The target is an SCP domain-containing protein from Hypocreales, possibly a single domain of it: MAAGAQPFSHAPPEFRPQQGKTIYEHTSGKCDAAFENPLQTAANAWLSQEKLYTGQPIRDGNEPWIHWSQCVWRDTTQIGCASAYSISEPYKVFDVCRFFPEGNIIGQKPF

The starting design is a 65-residue minibinder: QTFIVRGAYGTLTVESDDPDARRWTLELRDADGRPVEVTVDVDSASEEAVIEALADAYAEFLLSQ

Computed backbone of the complex, before any changes:
Amino acid sequence: MAAGAQPFSHAPPEFRPQQGKTIYEHTSGKCDAAFENPLQTAANAWLSQEKLYTGQPIRDGNEPWIHWSQCVWRDTTQIGCASAYSISEPYKVFDVCRFFPEGNIIGQKPF
Amino acid sequence: QTFIVRGAYGTLTVESDDPDARRWTLELRDADGRPVEVTVDVDSASEEAVIEALADAYAEFLLSQ
């Protein structure tokens, strides 16, 4: 038995991070999701929201630029991203990123 | 049913013959290169629920490293 290896499942009770999360769902054509770069598509969609931002603080978390804001959040220092998809119809793809510490704090600006 | 999960520690294929499967396993490696079995439980067996949960668990695992 190797020392230091840990099983991983849900976040353990002693580890309760406040983590931000962005999700992007898309459907591609036939099998193109298997050959696409889905995280780049998601990142482009999230970061394009910058054009909607004019300097406001977070008010309620429903802002149209909220995903961009988490992506650029000054105090967030860690990010983990993954994509998952089916190889059969309807070829749904989900792209998820988690952020730590969580951004988009009500009353604050991303930078 | 067959799903692909892709992230910084590589791409995984996970499969099940059970259309109602609610427990899935990702076979990943930690920062020391040791194998880790990441268990993913879902409340719904729908494809959308499973796909989102698989990506989310992988992302969460990355932050734990």
């Amino acid at each position: 038995m190797a020392a230091g290896a840990q099983p991983f499942s849900h976040a353990p009770p002693e580890f309760r991070p406040q983590q931000g999360k962005t999700i992007y769902e898309h459907t591609s054509g036939k099998c193109d999701a298997a050959f696409e770069n889905p995280l780049q598509t998601a990142a482009n969609a999230w970061l394009s929201q910058e054009k909607l931002y004019t300097g406001q603080p977070i008010r309620d978390g429903n802002e149209p630029w909220i995903h961009w804001s988490q992506c650029v959040w000054r105090d967030t220092t860690q990010i983990g991203c993954a994509s998952a998809y089916s190889i059969s119809e309807p070829y749904k793809v989900f792209d998820v990123c988690r952020f730590f510490p969580e951004g988009n704090i009500i009353g604050q600006k991303p930078f | 049913q067959t799903f692909i999960v892709r992230g910084a520690y590589g791409t995984l294929t996970v499969e099940s013959d059970d259309p109602d499967a609610r427990r899935w396993t990702l076979e990943l490696r930690d920062a020391d290169g040791r194998p880790v079995e990441v268990t993913v439980d879902v409340d719904s067996a729908s494809e959308e629920a499973v796909i989102e949960a698989l990506a989310d668990a992988y992302a969460e695992f990355l932050l734990s490293q």

The site is mostly β-sheet. The binder's first strand pairs with target S83 to I87, while its helix lies across the sheet, running from target K92 and F94, past V96, K21 and R98, to Q19, Q78 and F99. All structures and effects described here come from computation, and none has been measured. Each step applies its swaps to the template, the best design so far, and is judged against it.

The first step swaps V to L at position 5 and I to G at position 51, and the design ranks about the same. In the strand, L5 rests on target A84 as valine did. In the helix, I51 covered target A84, Y85, S86 and F94, whereas glycine only grazes A84 and F94. The contacts do not explain why this loss costs so little. The template is unchanged.

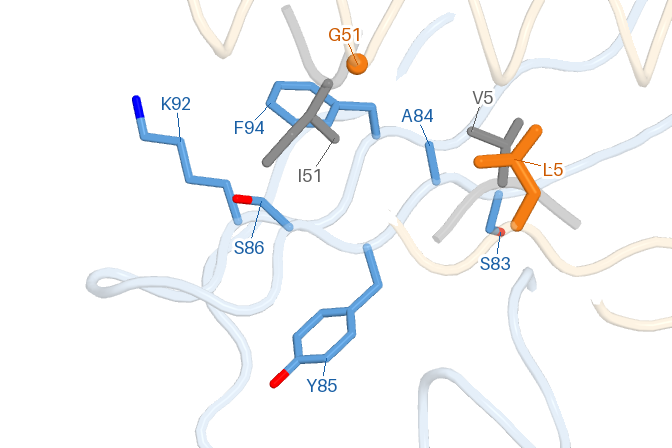
V to L at position 5 and I to G at position 51 near target A84, Y85, S86 and F94, with old side chains gray, new ones orange and target residues blue. Only one of the repeated predictions is pictured each time, with dashes for its possible hydrogen bonds; the text goes by what most predictions agree on, which may be fewer bonds.

With I to M at position 51 and E to A at position 60, predicted binding is essentially unchanged. The flexible M51 keeps isoleucine's partners and reaches target K92, and A60 still lies against target R98. Binder T2, however, loses its backbone hydrogen bond to target I87, so gains and losses may cancel. Neither swap is kept.

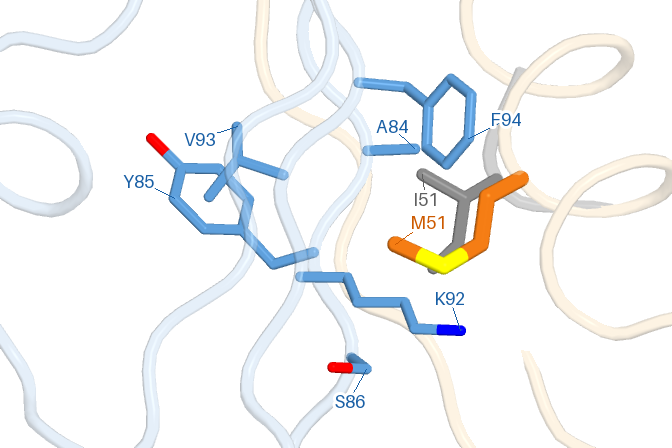
I to M at position 51, beside target A84, Y85, S86, K92 and F94.

Swapping T to D at position 2 and L to Y at position 63 makes the modelled interaction far weaker. D2 preserves threonine's contacts with target I87. Near the helix end, L63 nestled among target Q19, Q78, I79, G80, R98 and F99. Tyrosine hydrogen-bonds to Q19 and touches F100 but abandons the rest, suggesting that its rigid ring fits this hollow poorly.

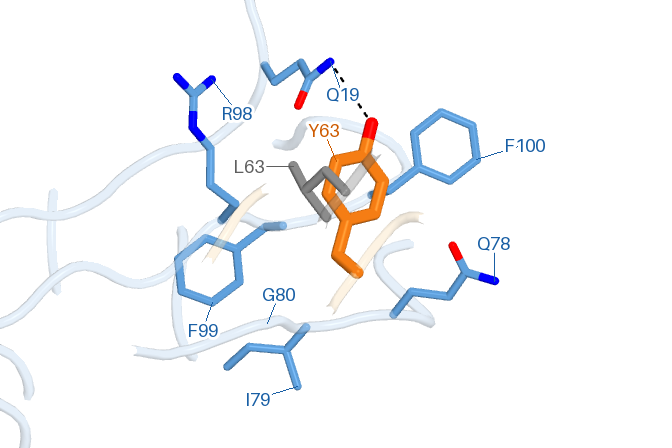
L to Y at position 63, among target Q19, Q78, G80, R98 and F100.

Next come G to Q at position 7 and F to E at position 61, and the design ranks far worse. Loop residue 7 only brushes the target around C81 in either form, and residue 61 has no steady target contact before or after. Direct contacts therefore explain little. Losing a flexible glycine or an aromatic side chain may disturb the binder's own shape.

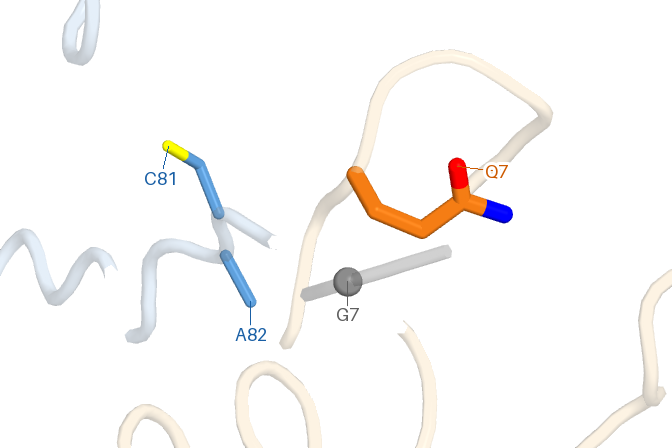
G to Q at position 7, near target C81 and A82.

The design with T to N at position 2 and E to L at position 52 is predicted to bind more tightly. N2 holds target I87 just as threonine did. E52 lay against target F94, and leucine keeps that contact while adding I23. Matching two nonpolar target residues with a nonpolar side chain is the likely benefit, although the swaps are not tested separately. Both enter the template.

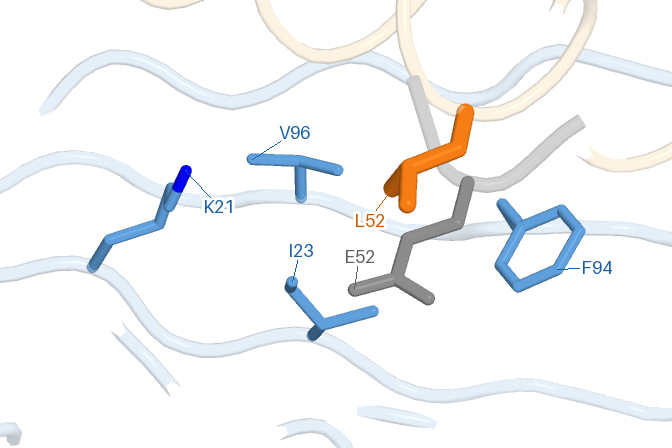
E to L at position 52, beside target I23 and F94.

After E to D at position 48 and E to M at position 60, the ranking hardly moves. The shorter D48 retains the salt bridge to target K92 and the packing on F94, though it sits near the like-charged target E25. M60 leans on target R98 as glutamate did, again suggesting that this position needs no charge. The template stays.

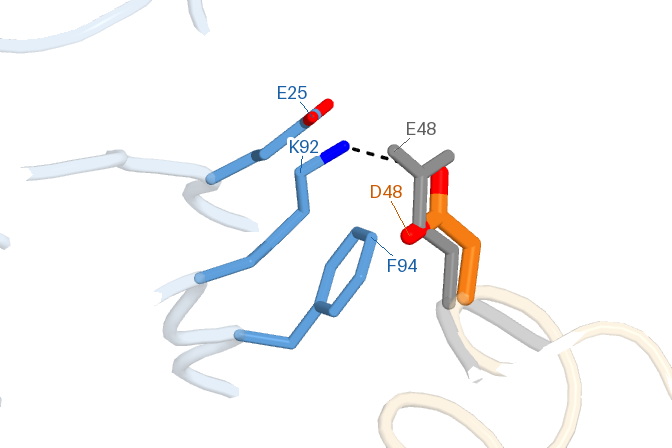
E to D at position 48, with target E25, K92 and F94.

The swaps L to F at position 54 and A to F at position 55 leave the design ranking far worse. No reliable bound arrangement emerges, so the new contacts are unknown. In the template, L54 scarcely reaches target A84, while A55 sits directly against target S83 and V96. A phenyl ring in alanine's space could plausibly hold the helix off the sheet.

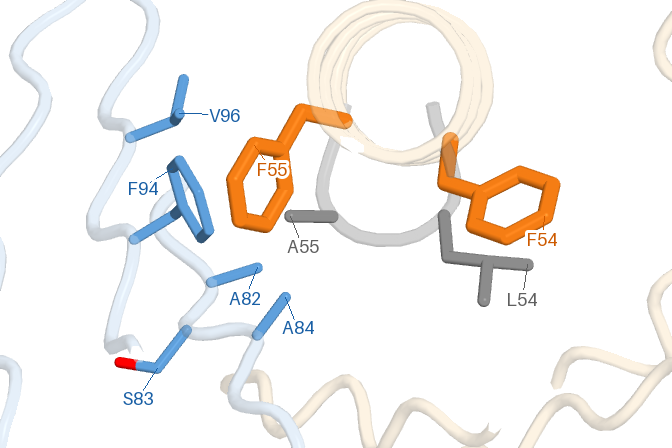
L to F at position 54 and A to F at position 55, with target S83, A84 and V96.

With E to F at position 48 and L to M at position 52, the modelled interaction gets weaker. M52 keeps leucine's contacts with target I23 and F94. F48 still packs against target K92 and F94 but cannot form glutamate's salt bridge to the lysine, which is the most evident loss.

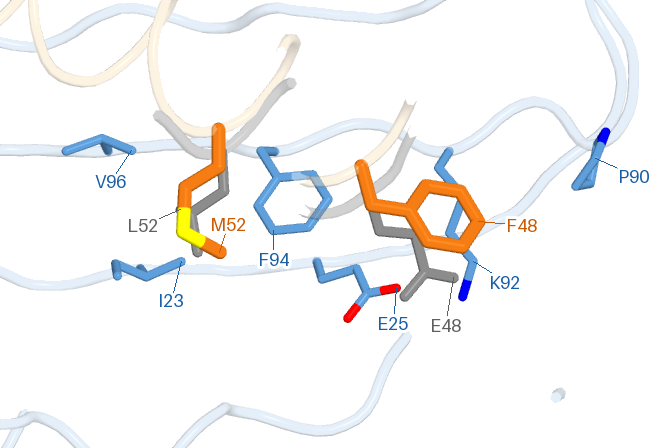
E to F at position 48 and L to M at position 52, near target I23, K92 and F94.

Changing A to K at position 59 and L to A at position 62 gives much weaker predicted binding, and the binder cannot be placed with confidence. A59 fitted against target C81, V96 and R98, and L62 covered G80 and C81. Lysine would bring bulk and positive charge next to the target's arginine, while alanine would remove nonpolar cover. Either could be responsible.

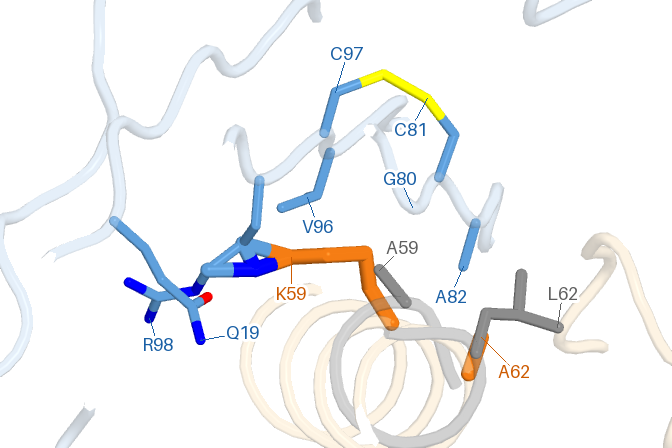
A to K at position 59 and L to A at position 62, with target G80, C81, V96 and R98.

When A to S at position 55 is combined with A to L at position 59, the design ranks far worse and has no dependable pose. The two alanines flank target V96, where the helix meets the sheet closely. Serine adds a hydroxyl that may find no partner, and leucine probably needs more room than is available.

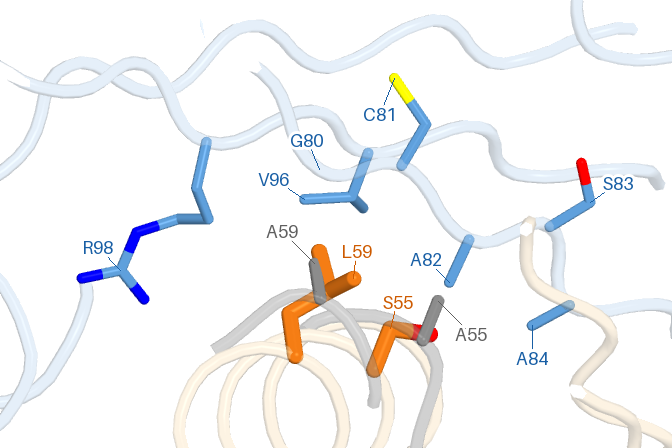
A to S at position 55 and A to L at position 59, over target C81, S83, V96 and R98.

The next step pairs V to F at position 5 with L to R at position 63, and the modelled interaction becomes much weaker. The binder shifts: residue 5 leaves target A84 for A43, W46, I79 and C81, and the strand's contacts with target S86 and I87 disappear. R63 hydrogen-bonds to target Q78 but gives up Q19 and G80, and puts its charge beside target R98. The new contacts apparently cannot replace the original strand pairing.

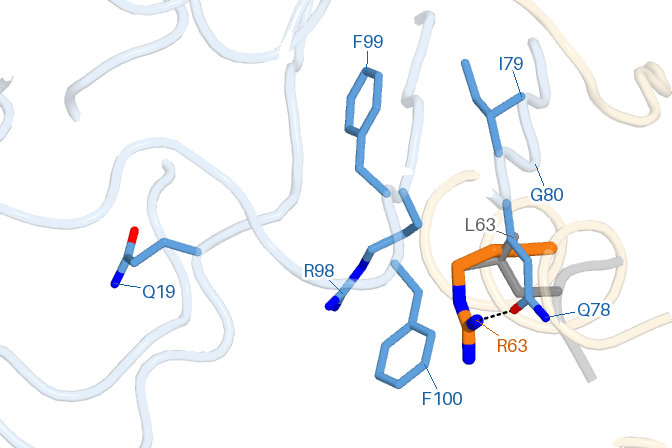
L to R at position 63, among target Q19, Q78, R98 and F99.

With G to Y at position 7 and D to Y at position 56, the design is predicted to bind far more weakly, and its position on the target is uncertain. D56 formed salt bridges with target K21 and R98 and touched V96. Tyrosine cannot supply that charge, and a second ring in place of the loop glycine near target C81 may add strain.

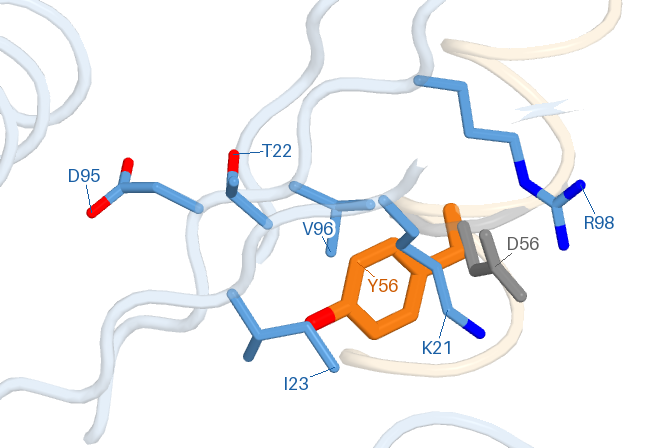
D to Y at position 56 near target K21, V96 and R98, with the variant laid onto the template's pose.

Swapping E to Q at position 47 and L to Y at position 63 lowers the ranking sharply. Q47 gains a hydrogen bond to target S86, which the template's glutamate only skims. Y63 touches target Q19, Q78 and F100 but loses leucine's contacts with I79, G80, R98 and F99. A second large drop with a different companion swap strengthens the case against tyrosine here.

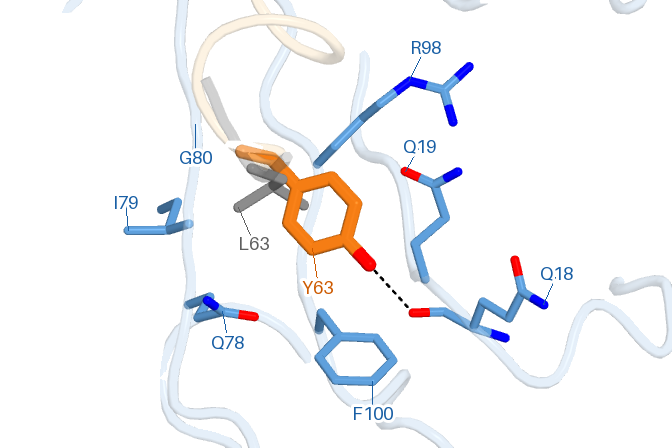
L to Y at position 63, beside target Q19, Q78, I79, R98 and F100.

For A to S at position 8 together with D to P at position 56, predicted binding is far weaker, with no trustworthy pose. Binder A8 made only glancing contact with target C81. Proline is the likelier cause, since it removes the charge facing target K21 and R98 and interrupts the helix's backbone hydrogen bonding.

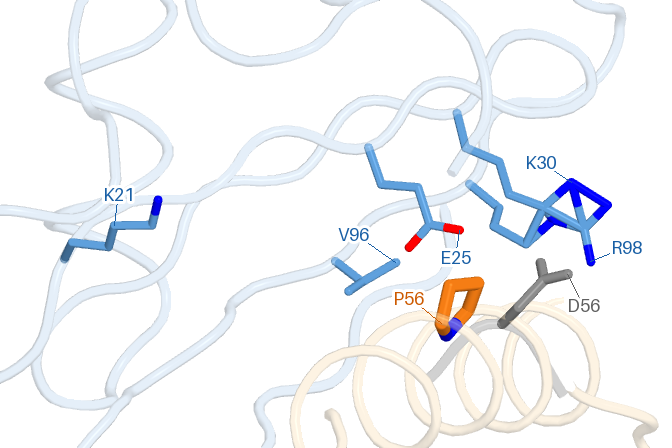
D to P at position 56, with target K21, V96 and R98.

The design carrying E to N at position 47 and D to S at position 56 ranks worse. Residue 47 remains at the fringe of the site, near target S86. S56 hydrogen-bonds to target K21, but aspartate's salt bridges and its contact with V96 are gone. A small neutral donor seems to replace the charge only in part.

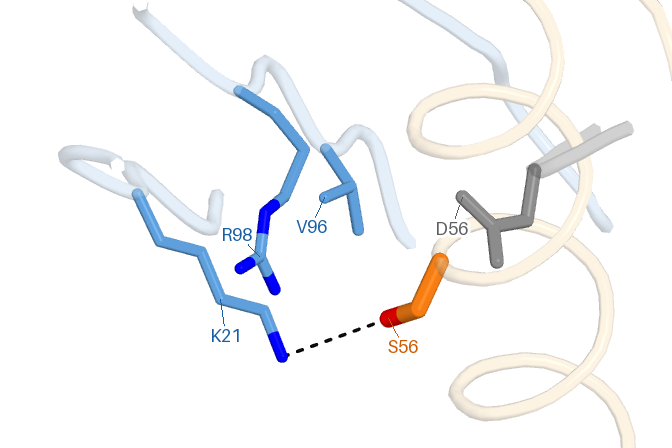
D to S at position 56, facing target K21, V96 and R98.

Following D to R at position 56 and Y to Q at position 58, the modelled interaction is far weaker, and no convincing complex forms. Arginine would set a positive charge between target K21 and R98, where aspartate attracted both. Glutamine also removes the ring that rested on target A82, so repulsion may be only part of the cause.

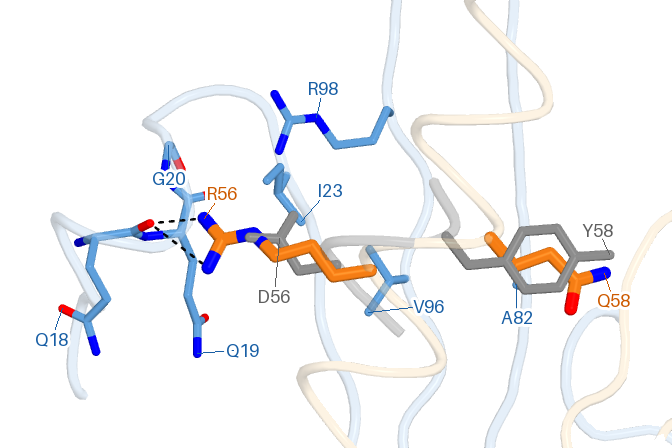
D to R at position 56 and Y to Q at position 58, with target A82, V96 and R98.

With F to T at position 3 and E to W at position 48, the design is predicted to bind more weakly. F3 packed against target S86, whereas threonine only skims A84 and Y85. W48 lies on target K92 and F94 without a salt bridge, as phenylalanine did, which suggests that an aromatic surface does not make up for the charge.

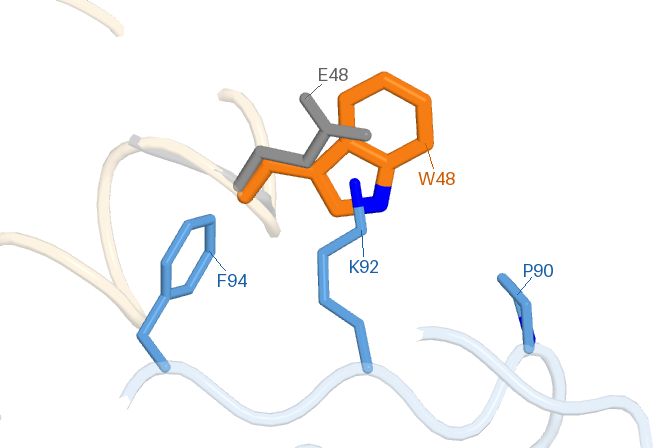
E to W at position 48 near target P90, K92 and F94, with the template laid onto the new pose.

Swapping I to F at position 51 and A to T at position 59 yields a far worse ranking and no well-defined pose. Phenylalanine may be too bulky for isoleucine's place between target A84 and F94. The branched threonine may equally crowd target C81, V96 and R98, in keeping with the other enlargements of A59.

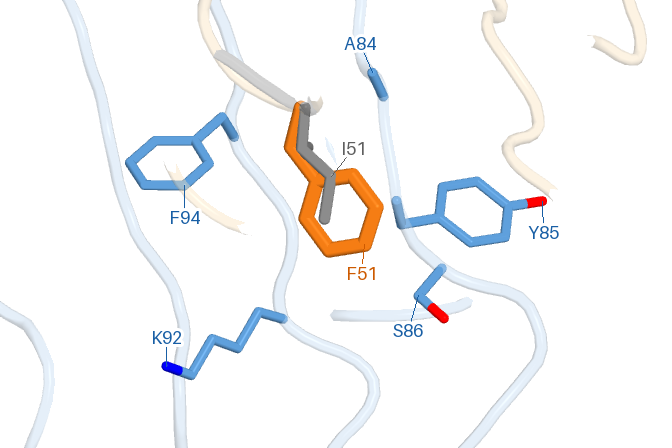
I to F at position 51 among target A84, Y85, K92 and F94, with the variant laid onto the template's pose.

With I to L at position 51 and L to M at position 63, the modelled interaction gets stronger. L51 keeps target A84, Y85 and F94 and trades S86 for K92. M63 retains all of leucine's partners and adds target F100 and a backbone hydrogen bond to Q78, perhaps because its flexible chain follows the hollow well. Binder N2 loses its backbone bond to target I87, and A59 its contact with V96. The gain belongs to the pair of swaps, and both are kept.

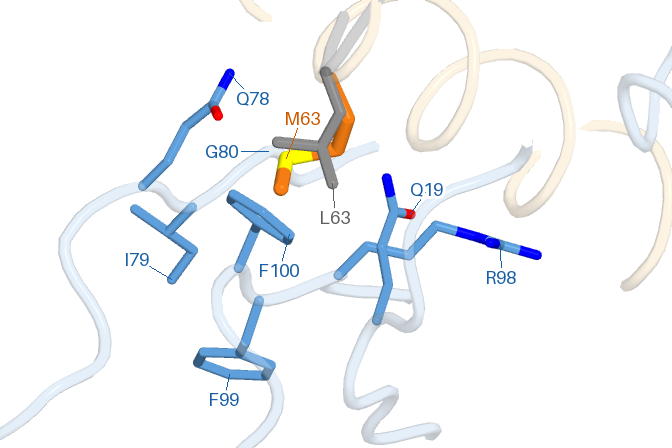
L to M at position 63 among target Q19, Q78, R98, F99 and F100, with the previous template laid onto the new pose.

This design is the best overall, and it carries N2, L51, L52 and M63: QNFIVRGAYGTLTVESDDPDARRWTLELRDADGRPVEVTVDVDSASEEAVLLALADAYAEFLMSQ

It ranks far better than the start, and its interface is predicted with confidence. The model also shows binder E37 and T39 forming backbone hydrogen bonds with target F8, binder V38, F61 and S64 packing around that residue, and binder E60 hydrogen-bonding to target H10. None of these contacts can be traced to a particular swap.

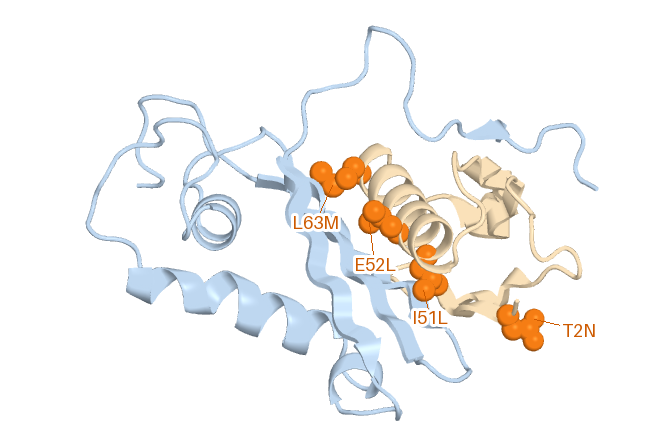
The final complex, with the target pale blue, the binder pale orange and side chains that differ from the start as orange spheres.

For this target, the predictions favor a binder strand paired through positions 4 and 6 with target Y85 and S83, alongside a helix lying close to the sheet. That helix does best with alanines at 55 and 59, aspartate at 56 facing target K21 and R98, and an acidic residue at 48 facing target K92. Leucine at 52 suits target I23 and F94, and methionine at 63 suits the hollow around target Q78 and F99. Position 51 carries leucine in the best design but tolerates other non-aromatic residues, and position 60 is permissive. The predictions disfavor enlarging 55 or 59, removing the negative charge at 48 or 56, placing tyrosine or arginine at 63, and replacing the glycine at 7. Because the swaps come in pairs, these preferences are inferences, firmest where the same pattern recurs with different companion swaps.